The target is ribosome-binding factor A from Mycoplasmatota.

Target sequence: MSKIKTLRLEATIHKLLSQAISTEINNSLIKTSVITAIKLSDDKSVAKIYIDCLIPNNIAKTLQAYKDATGVFRHVLSKHLTIRRIPQLVFYYDDSISKGAKIDQILAEIKQEKKENHE

Starting nanobody sequence: QVQLQESGGGSVQAGGSLTLSCAASGYGFNIFVMGWFRQAPGKENEGVAAIYLNGDATTYADSVKGRFTISRDNAKDTVYLRMNSLKPEDTAIYYCASHVWPIDSPRIDYYWGQGTQVTVSS

Nothing here is measured: both the structures and the effects on binding are computational predictions.

## Candidate 1: Y52S

Problem: The binder's Tyr52, in CDR2, rests against target Thr32 and Ser33 and hydrogen-bonds to the backbone of Thr32 and Leu54. Does the Y52S variant bind more tightly or more loosely than the starting design?

Solution: Far more tightly, by prediction, and it becomes the running best. Ser52 touches target Lys31, the pose shifts, and binder Asp56 gains a salt bridge to that lysine. Removing the ring probably lets the opposite charges meet.

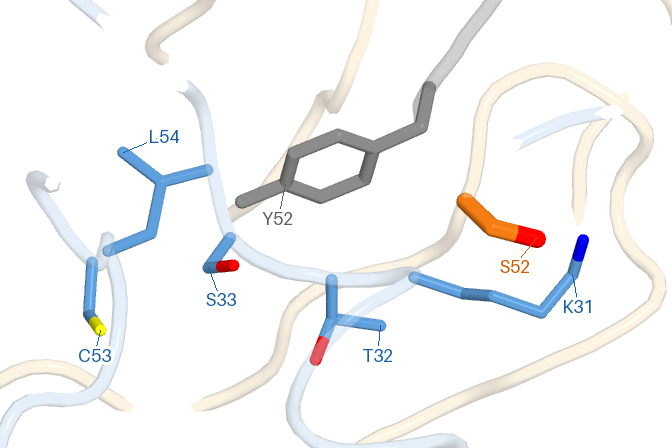
Y52S with target Lys31, Thr32, Ser33 and Leu54, showing the old side chain in gray, the new one in orange and target residues in blue. Only one of the repeated predictions is pictured each time, with dashes for its possible hydrogen bonds; the text follows the consensus of the predictions, so the two can differ.

## Candidate 2: D56L

Problem: Asp56 in CDR2 now pairs with target Lys31. What happens to binding when the binder carries D56L?

Solution: Predicted binding deteriorates sharply. Leu56 finds no lasting partner, and an uncharged side chain presumably cannot make up for the salt bridge.

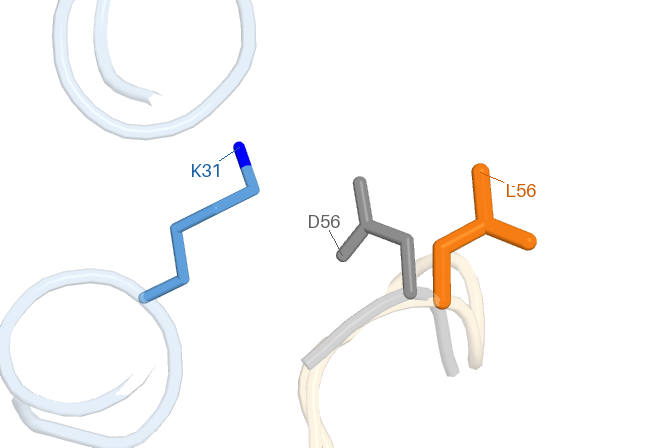
D56L with target Lys31.

## Candidate 3: G35M

Problem: The binder's Gly35, in CDR1, only grazes target Leu54. What does G35M do to the interaction?

Solution: It loosens the modelled interaction. Met35 reaches target Leu54, but the pose moves and binder Tyr110 loses that leucine. The added side chain seems to displace existing packing.

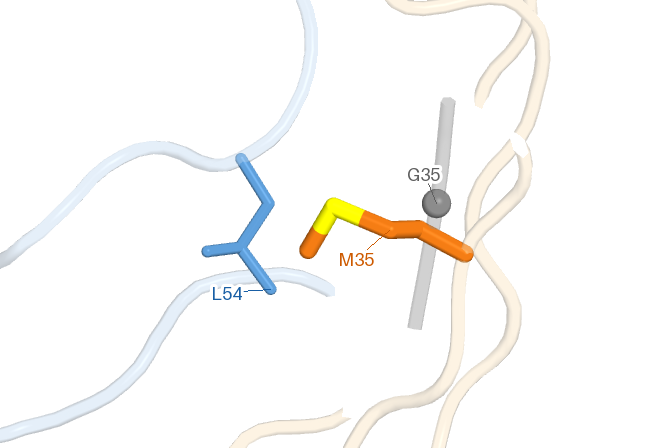
G35M with target Leu54.

## Candidate 4: I31L

Problem: Ile31 in CDR1 has no persistent contact with the target. Does I31L compromise binding?

Solution: No, predicted binding is essentially intact, though the replacement is not kept. Leu31 also stays off the target, and the contacts traded elsewhere as the pose adjusts appear to balance out.

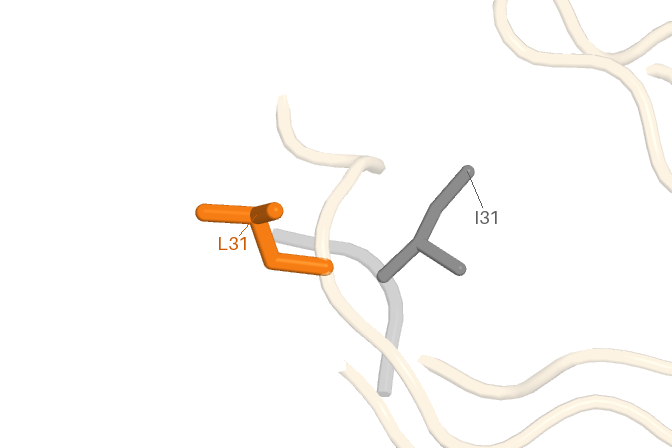
I31L, with the old binder laid onto the new pose and no target residue near enough to draw.

## Candidate 5: G35A

Problem: G35A adds a methyl group where binder Gly35 brushes target Leu54. Does this variant retain less affinity than the running best?

Solution: Yes, it is predicted to retain less. Ala35 meets target Leu54, while binder Tyr110 loses it and binder Ile108 stops packing against target Thr36. Even a methyl seems to disturb the neighbours.

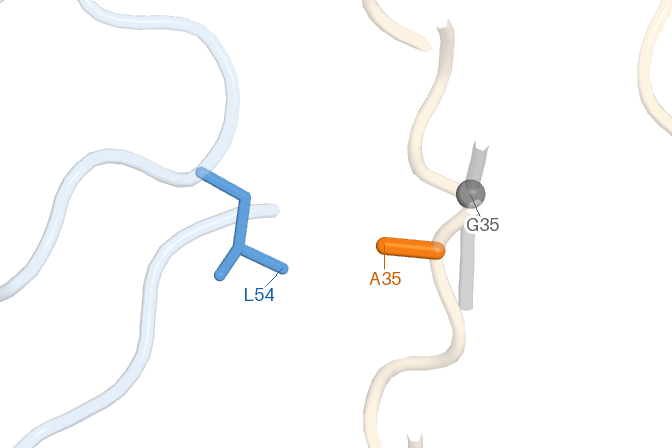
G35A with target Leu54.

## Candidate 6: Y110W

Problem: Tyr110 in CDR3 lies against target Leu54, Ile97, Ser98, Ala101 and Lys102. Is Y110W a help, a hindrance or neither?

Solution: A hindrance to predicted binding. Trp110 keeps target Leu54 and Ile97 and hydrogen-bonds to target Asp52, but binder His99 loses its own bond to that aspartate. The larger ring may simply take over a neighbour's partner while fitting less well.

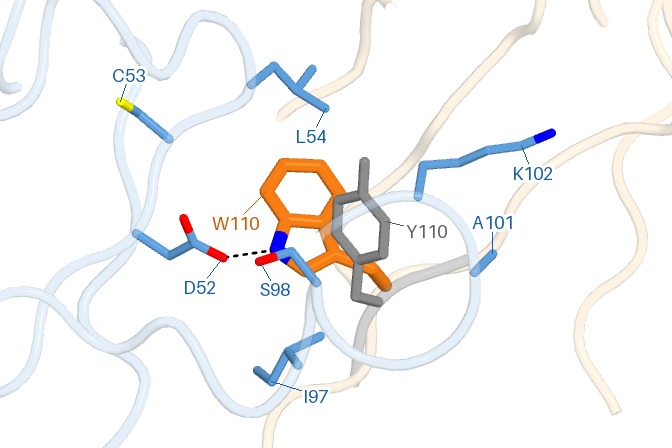
Y110W with target Asp52, Leu54, Ile97 and Lys102.

## Candidate 7: S52E

Problem: The binder's Ser52 touches target Lys31. Does the S52E variant bind more tightly or more loosely than the running best?

Solution: More loosely, the prediction says. Glu52 still touches Lys31, but the salt bridge from binder Asp56 disappears. Despite its complementary charge, glutamate may, like tyrosine, be too large to allow that pairing.

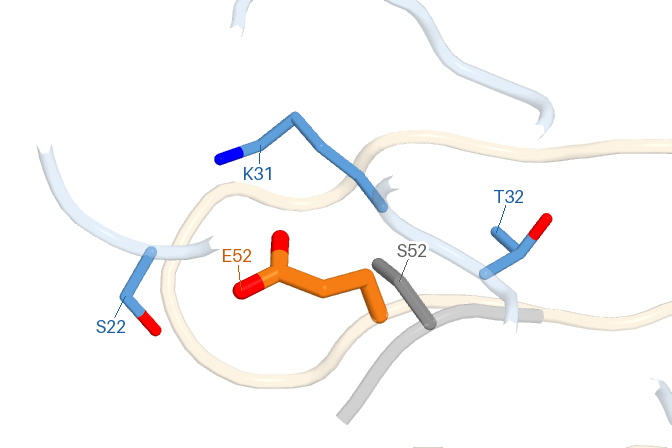
S52E with target Ser22, Lys31 and Thr32.

## Candidate 8: L53H

Problem: Leu53 in CDR2 makes only glancing contact with target Ser22. What happens to binding with L53H?

Solution: Binding is expected to deteriorate. His53 is just as marginal a contact, while binder Trp101 and Trp112 lose target Lys15 and Lys102, respectively. The local contacts do not explain why.

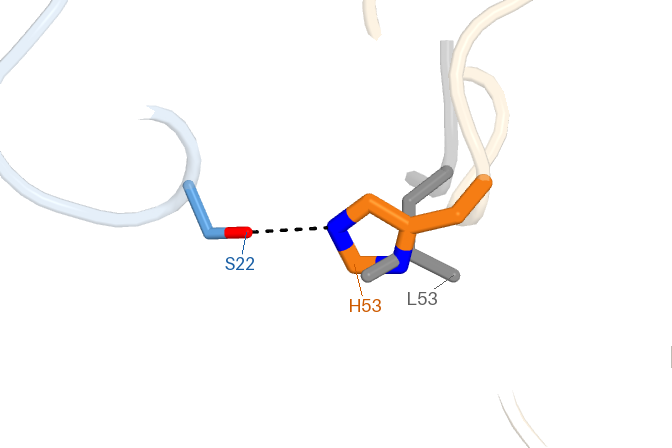
L53H with target Ser22.

## Candidate 9: G35V

Problem: G35V puts a branched side chain on binder Gly35, at the fringe of target Leu54. What does it do to the interaction?

Solution: It loosens the predicted interaction. Val35 presses on Leu54, while binder Ala50 and Tyr110 both lose that contact, which suggests crowding around the target leucine.

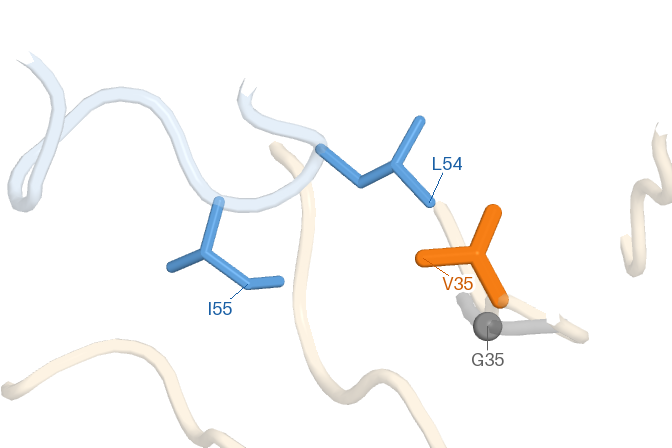
G35V with target Leu54 and Ile55.

## Candidate 10: I108V

Problem: Ile108 in CDR3 sits against target His14 and Thr36. Does I108V compromise binding?

Solution: No, computed binding stays about level, and the running best keeps isoleucine. Val108 touches target Val34 and Thr36, with a backbone-to-backbone hydrogen bond to the latter. Binder Phe37 and Trp112 lose target Lys102, perhaps offsetting that gain.

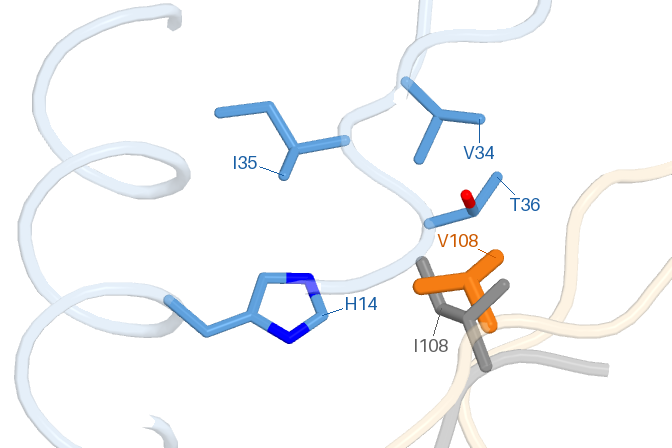
I108V with target His14, Val34 and Thr36.

## Candidate 11: A50S

Problem: Ala50 in CDR2 nestles against target Thr32 and Leu54. Does the A50S variant retain less affinity than the running best?

Solution: Yes, its predicted affinity is lower. Of those two partners, Ser50 keeps only Leu54. A polar hydroxyl probably suits this largely nonpolar contact less well than a bare methyl does.

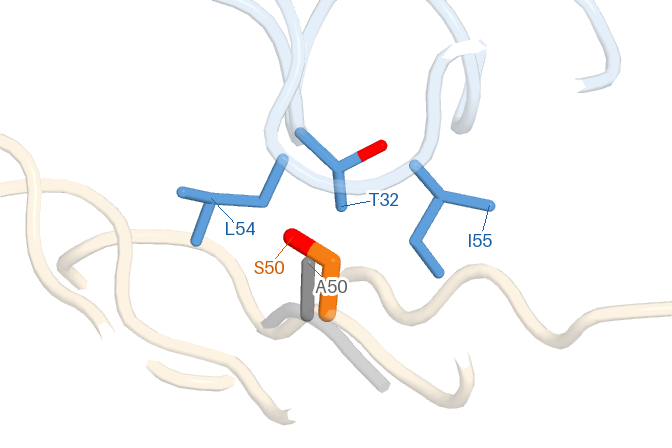
A50S with target Thr32, Leu54 and Ile55.

## Candidate 12: F32L

Problem: In the running best, Phe32 of CDR1 has no stable target partner. What is your verdict on F32L: help, hindrance or neither?

Solution: A help to predicted binding, and it joins Y52S in the running best. Leu32 reaches target Val34, while binder His99 gains target Cys53 and binder Trp101 gains target Ser18. The smaller hydrophobic side chain likely fits where the rigid ring does not.

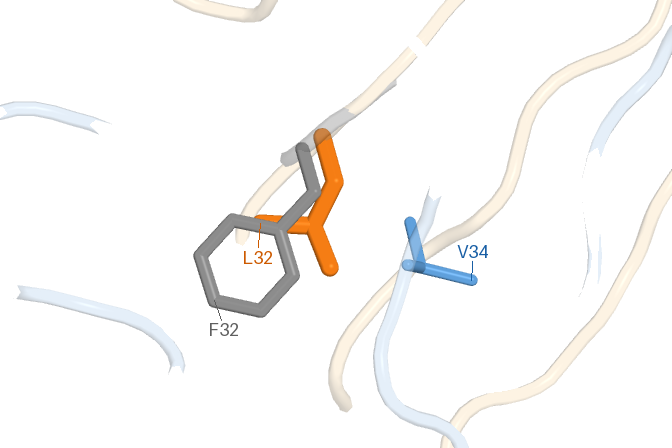
F32L with target Val34.

## Candidate 13: I108V

Problem: With F32L in place, binder Ile108 contacts target His14, Val34 and Thr36. Does the I108V variant bind more tightly or more loosely than this running best?

Solution: More tightly, as modelled, and the replacement is carried forward. Val108 lies against target Thr36 and makes the backbone hydrogen bond with it, and binder Tyr110 gains target Lys99. The same replacement is neutral in candidate 10, so its value apparently depends on Leu32, perhaps because that leucine now covers target Val34.

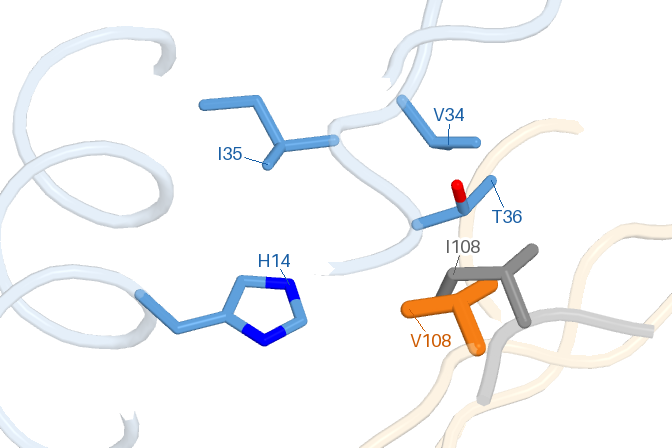
I108V with target His14, Val34, Ile35 and Thr36.

## Candidate 14: D56Y

Problem: Binder Asp56 still forms its salt bridge with target Lys31. What happens to binding when the binder carries D56Y?

Solution: Computed binding deteriorates greatly. Tyr56 holds no consistent contact. As with leucine, losing the negative charge is the likely cause.

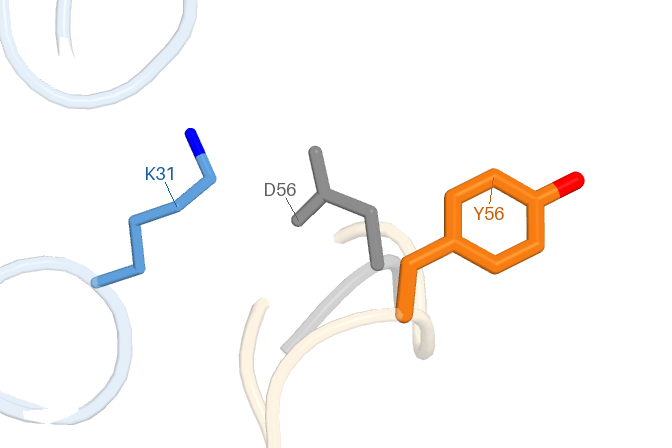
D56Y with target Lys31.

## Candidate 15: Y110L

Problem: Binder Tyr110 now touches target Leu54, Ile97 and Lys99. What does Y110L do to the interaction?

Solution: Nothing notable; the predicted interaction holds, and tyrosine stays. Leu110 keeps only target Ile97, but binder Ala97 picks up target Leu54, which may compensate. An aromatic ring seems dispensable here.

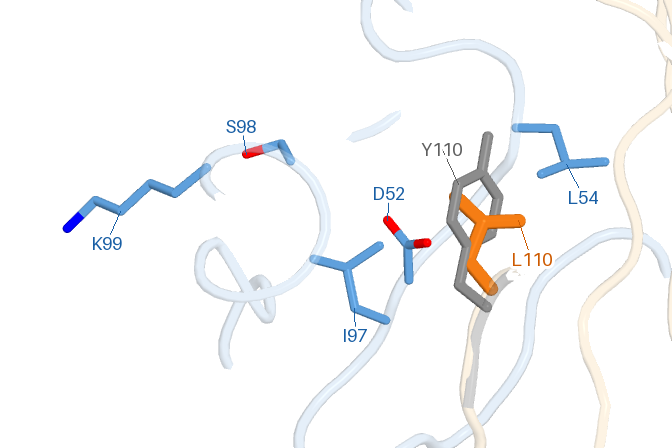
Y110L with target Leu54, Ile97 and Lys99.

## Candidate 16: V108F

Problem: Binder Val108 rests on target Thr36, their backbones hydrogen-bonded. Does V108F compromise binding?

Solution: Yes, predicted binding is severely compromised. Phe108 touches Thr36 without the backbone bond, and binder Arg107 loses its salt bridge to target Asp94 and its hydrogen bond to target Ser96. The bulky ring probably pushes this stretch of CDR3 out of position.

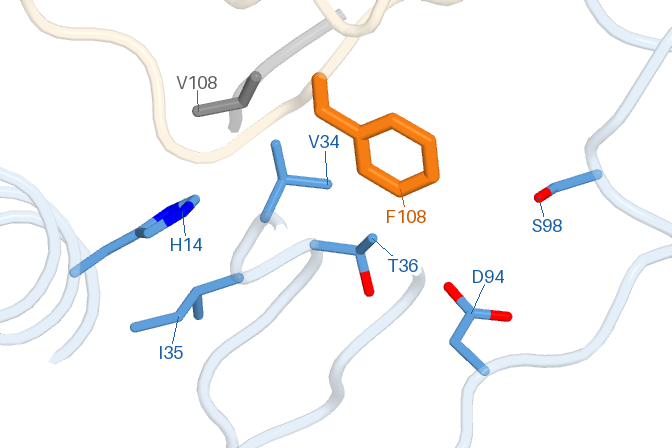
V108F with target Val34, Thr36 and Asp94.

## Candidate 17: G35F

Problem: Binder Gly35 still scarcely reaches target Leu54. Does the G35F variant retain less affinity than the running best?

Solution: Yes, far less, by prediction. Phe35 contacts target Leu54 and Ile97, but the binder moves, its Leu32 losing target Val34 and its Val33 losing target Leu54. The ring plausibly acts as a wedge.

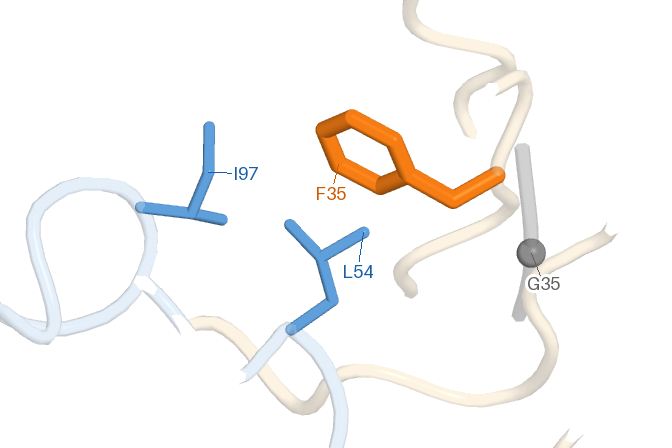
G35F with target Leu54 and Ile97.

## Candidate 18: V108L

Problem: V108L lengthens binder Val108, the backbone partner of target Thr36, and moves its branch point outward. Is that a help, a hindrance or neither?

Solution: A hindrance to modelled binding. Leu108 touches target Val34 instead, the backbone bond is lost, and binder Arg107 gives up its salt bridge with target Asp94. Compact valine appears to let the backbones approach more easily.

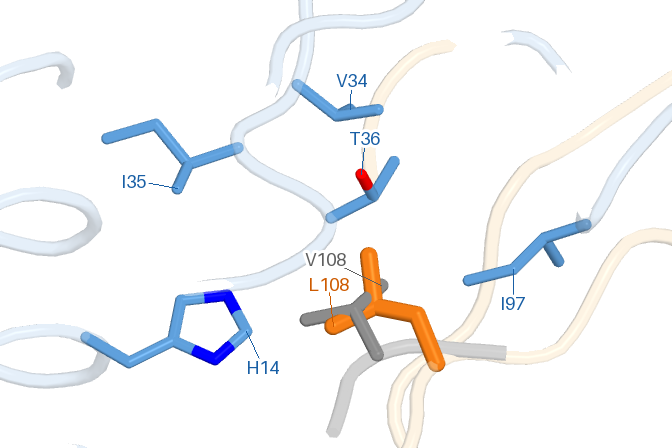
V108L with target Val34, Thr36 and Ile97.

## The final design and what the target wants

The overall best carries Y52S+F32L+I108V. It is predicted to bind far better than the starting design, and its interface is modelled with confidence.

Final sequence: QVQLQESGGGSVQAGGSLTLSCAASGYGFNILVMGWFRQAPGKENEGVAAISLNGDATTYADSVKGRFTISRDNAKDTVYLRMNSLKPEDTAIYYCASHVWPIDSPRVDYYWGQGTQVTVSS

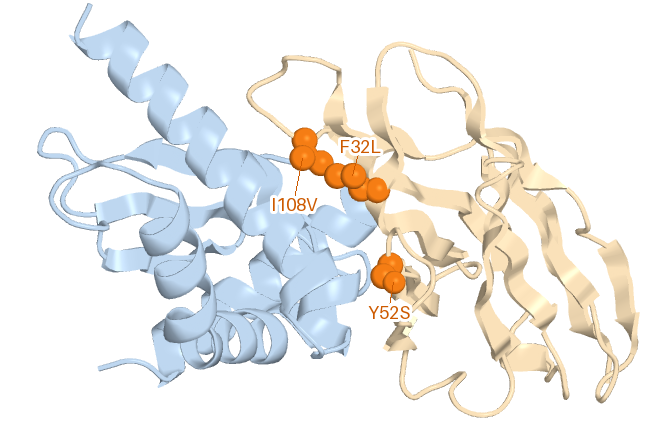
The whole final complex, with the target pale blue, the binder pale orange and the side chains that differ from the start as orange spheres.

In CDR2, the predictions favor aspartate at 56 to pair with target Lys31, a small serine at 52 that appears to leave room for that pair, and alanine at 50 against target Thr32 and Leu54. In CDR1, they favor leucine at 32 against target Val34 and glycine at 35.

In CDR3, they favor valine at 108, given binder Leu32, with its backbone bonded to target Thr36. Around it, binder Arg107 pairs with target Asp94, binder His99 bonds to target Asp52, and binder Trp101 covers target His14, Lys15 and Ser18, though none of these three binder positions is varied. Binder position 110 accepts tyrosine or leucine against target Ile97.

The predictions argue against trading the binder's Asp56 for a hydrophobic residue, enlarging 52 or 108, or placing serine at 50, histidine at 53 or tryptophan at 110. They also favor leaving position 35 bare: every side chain tried there gains a contact with target Leu54 yet weakens predicted binding.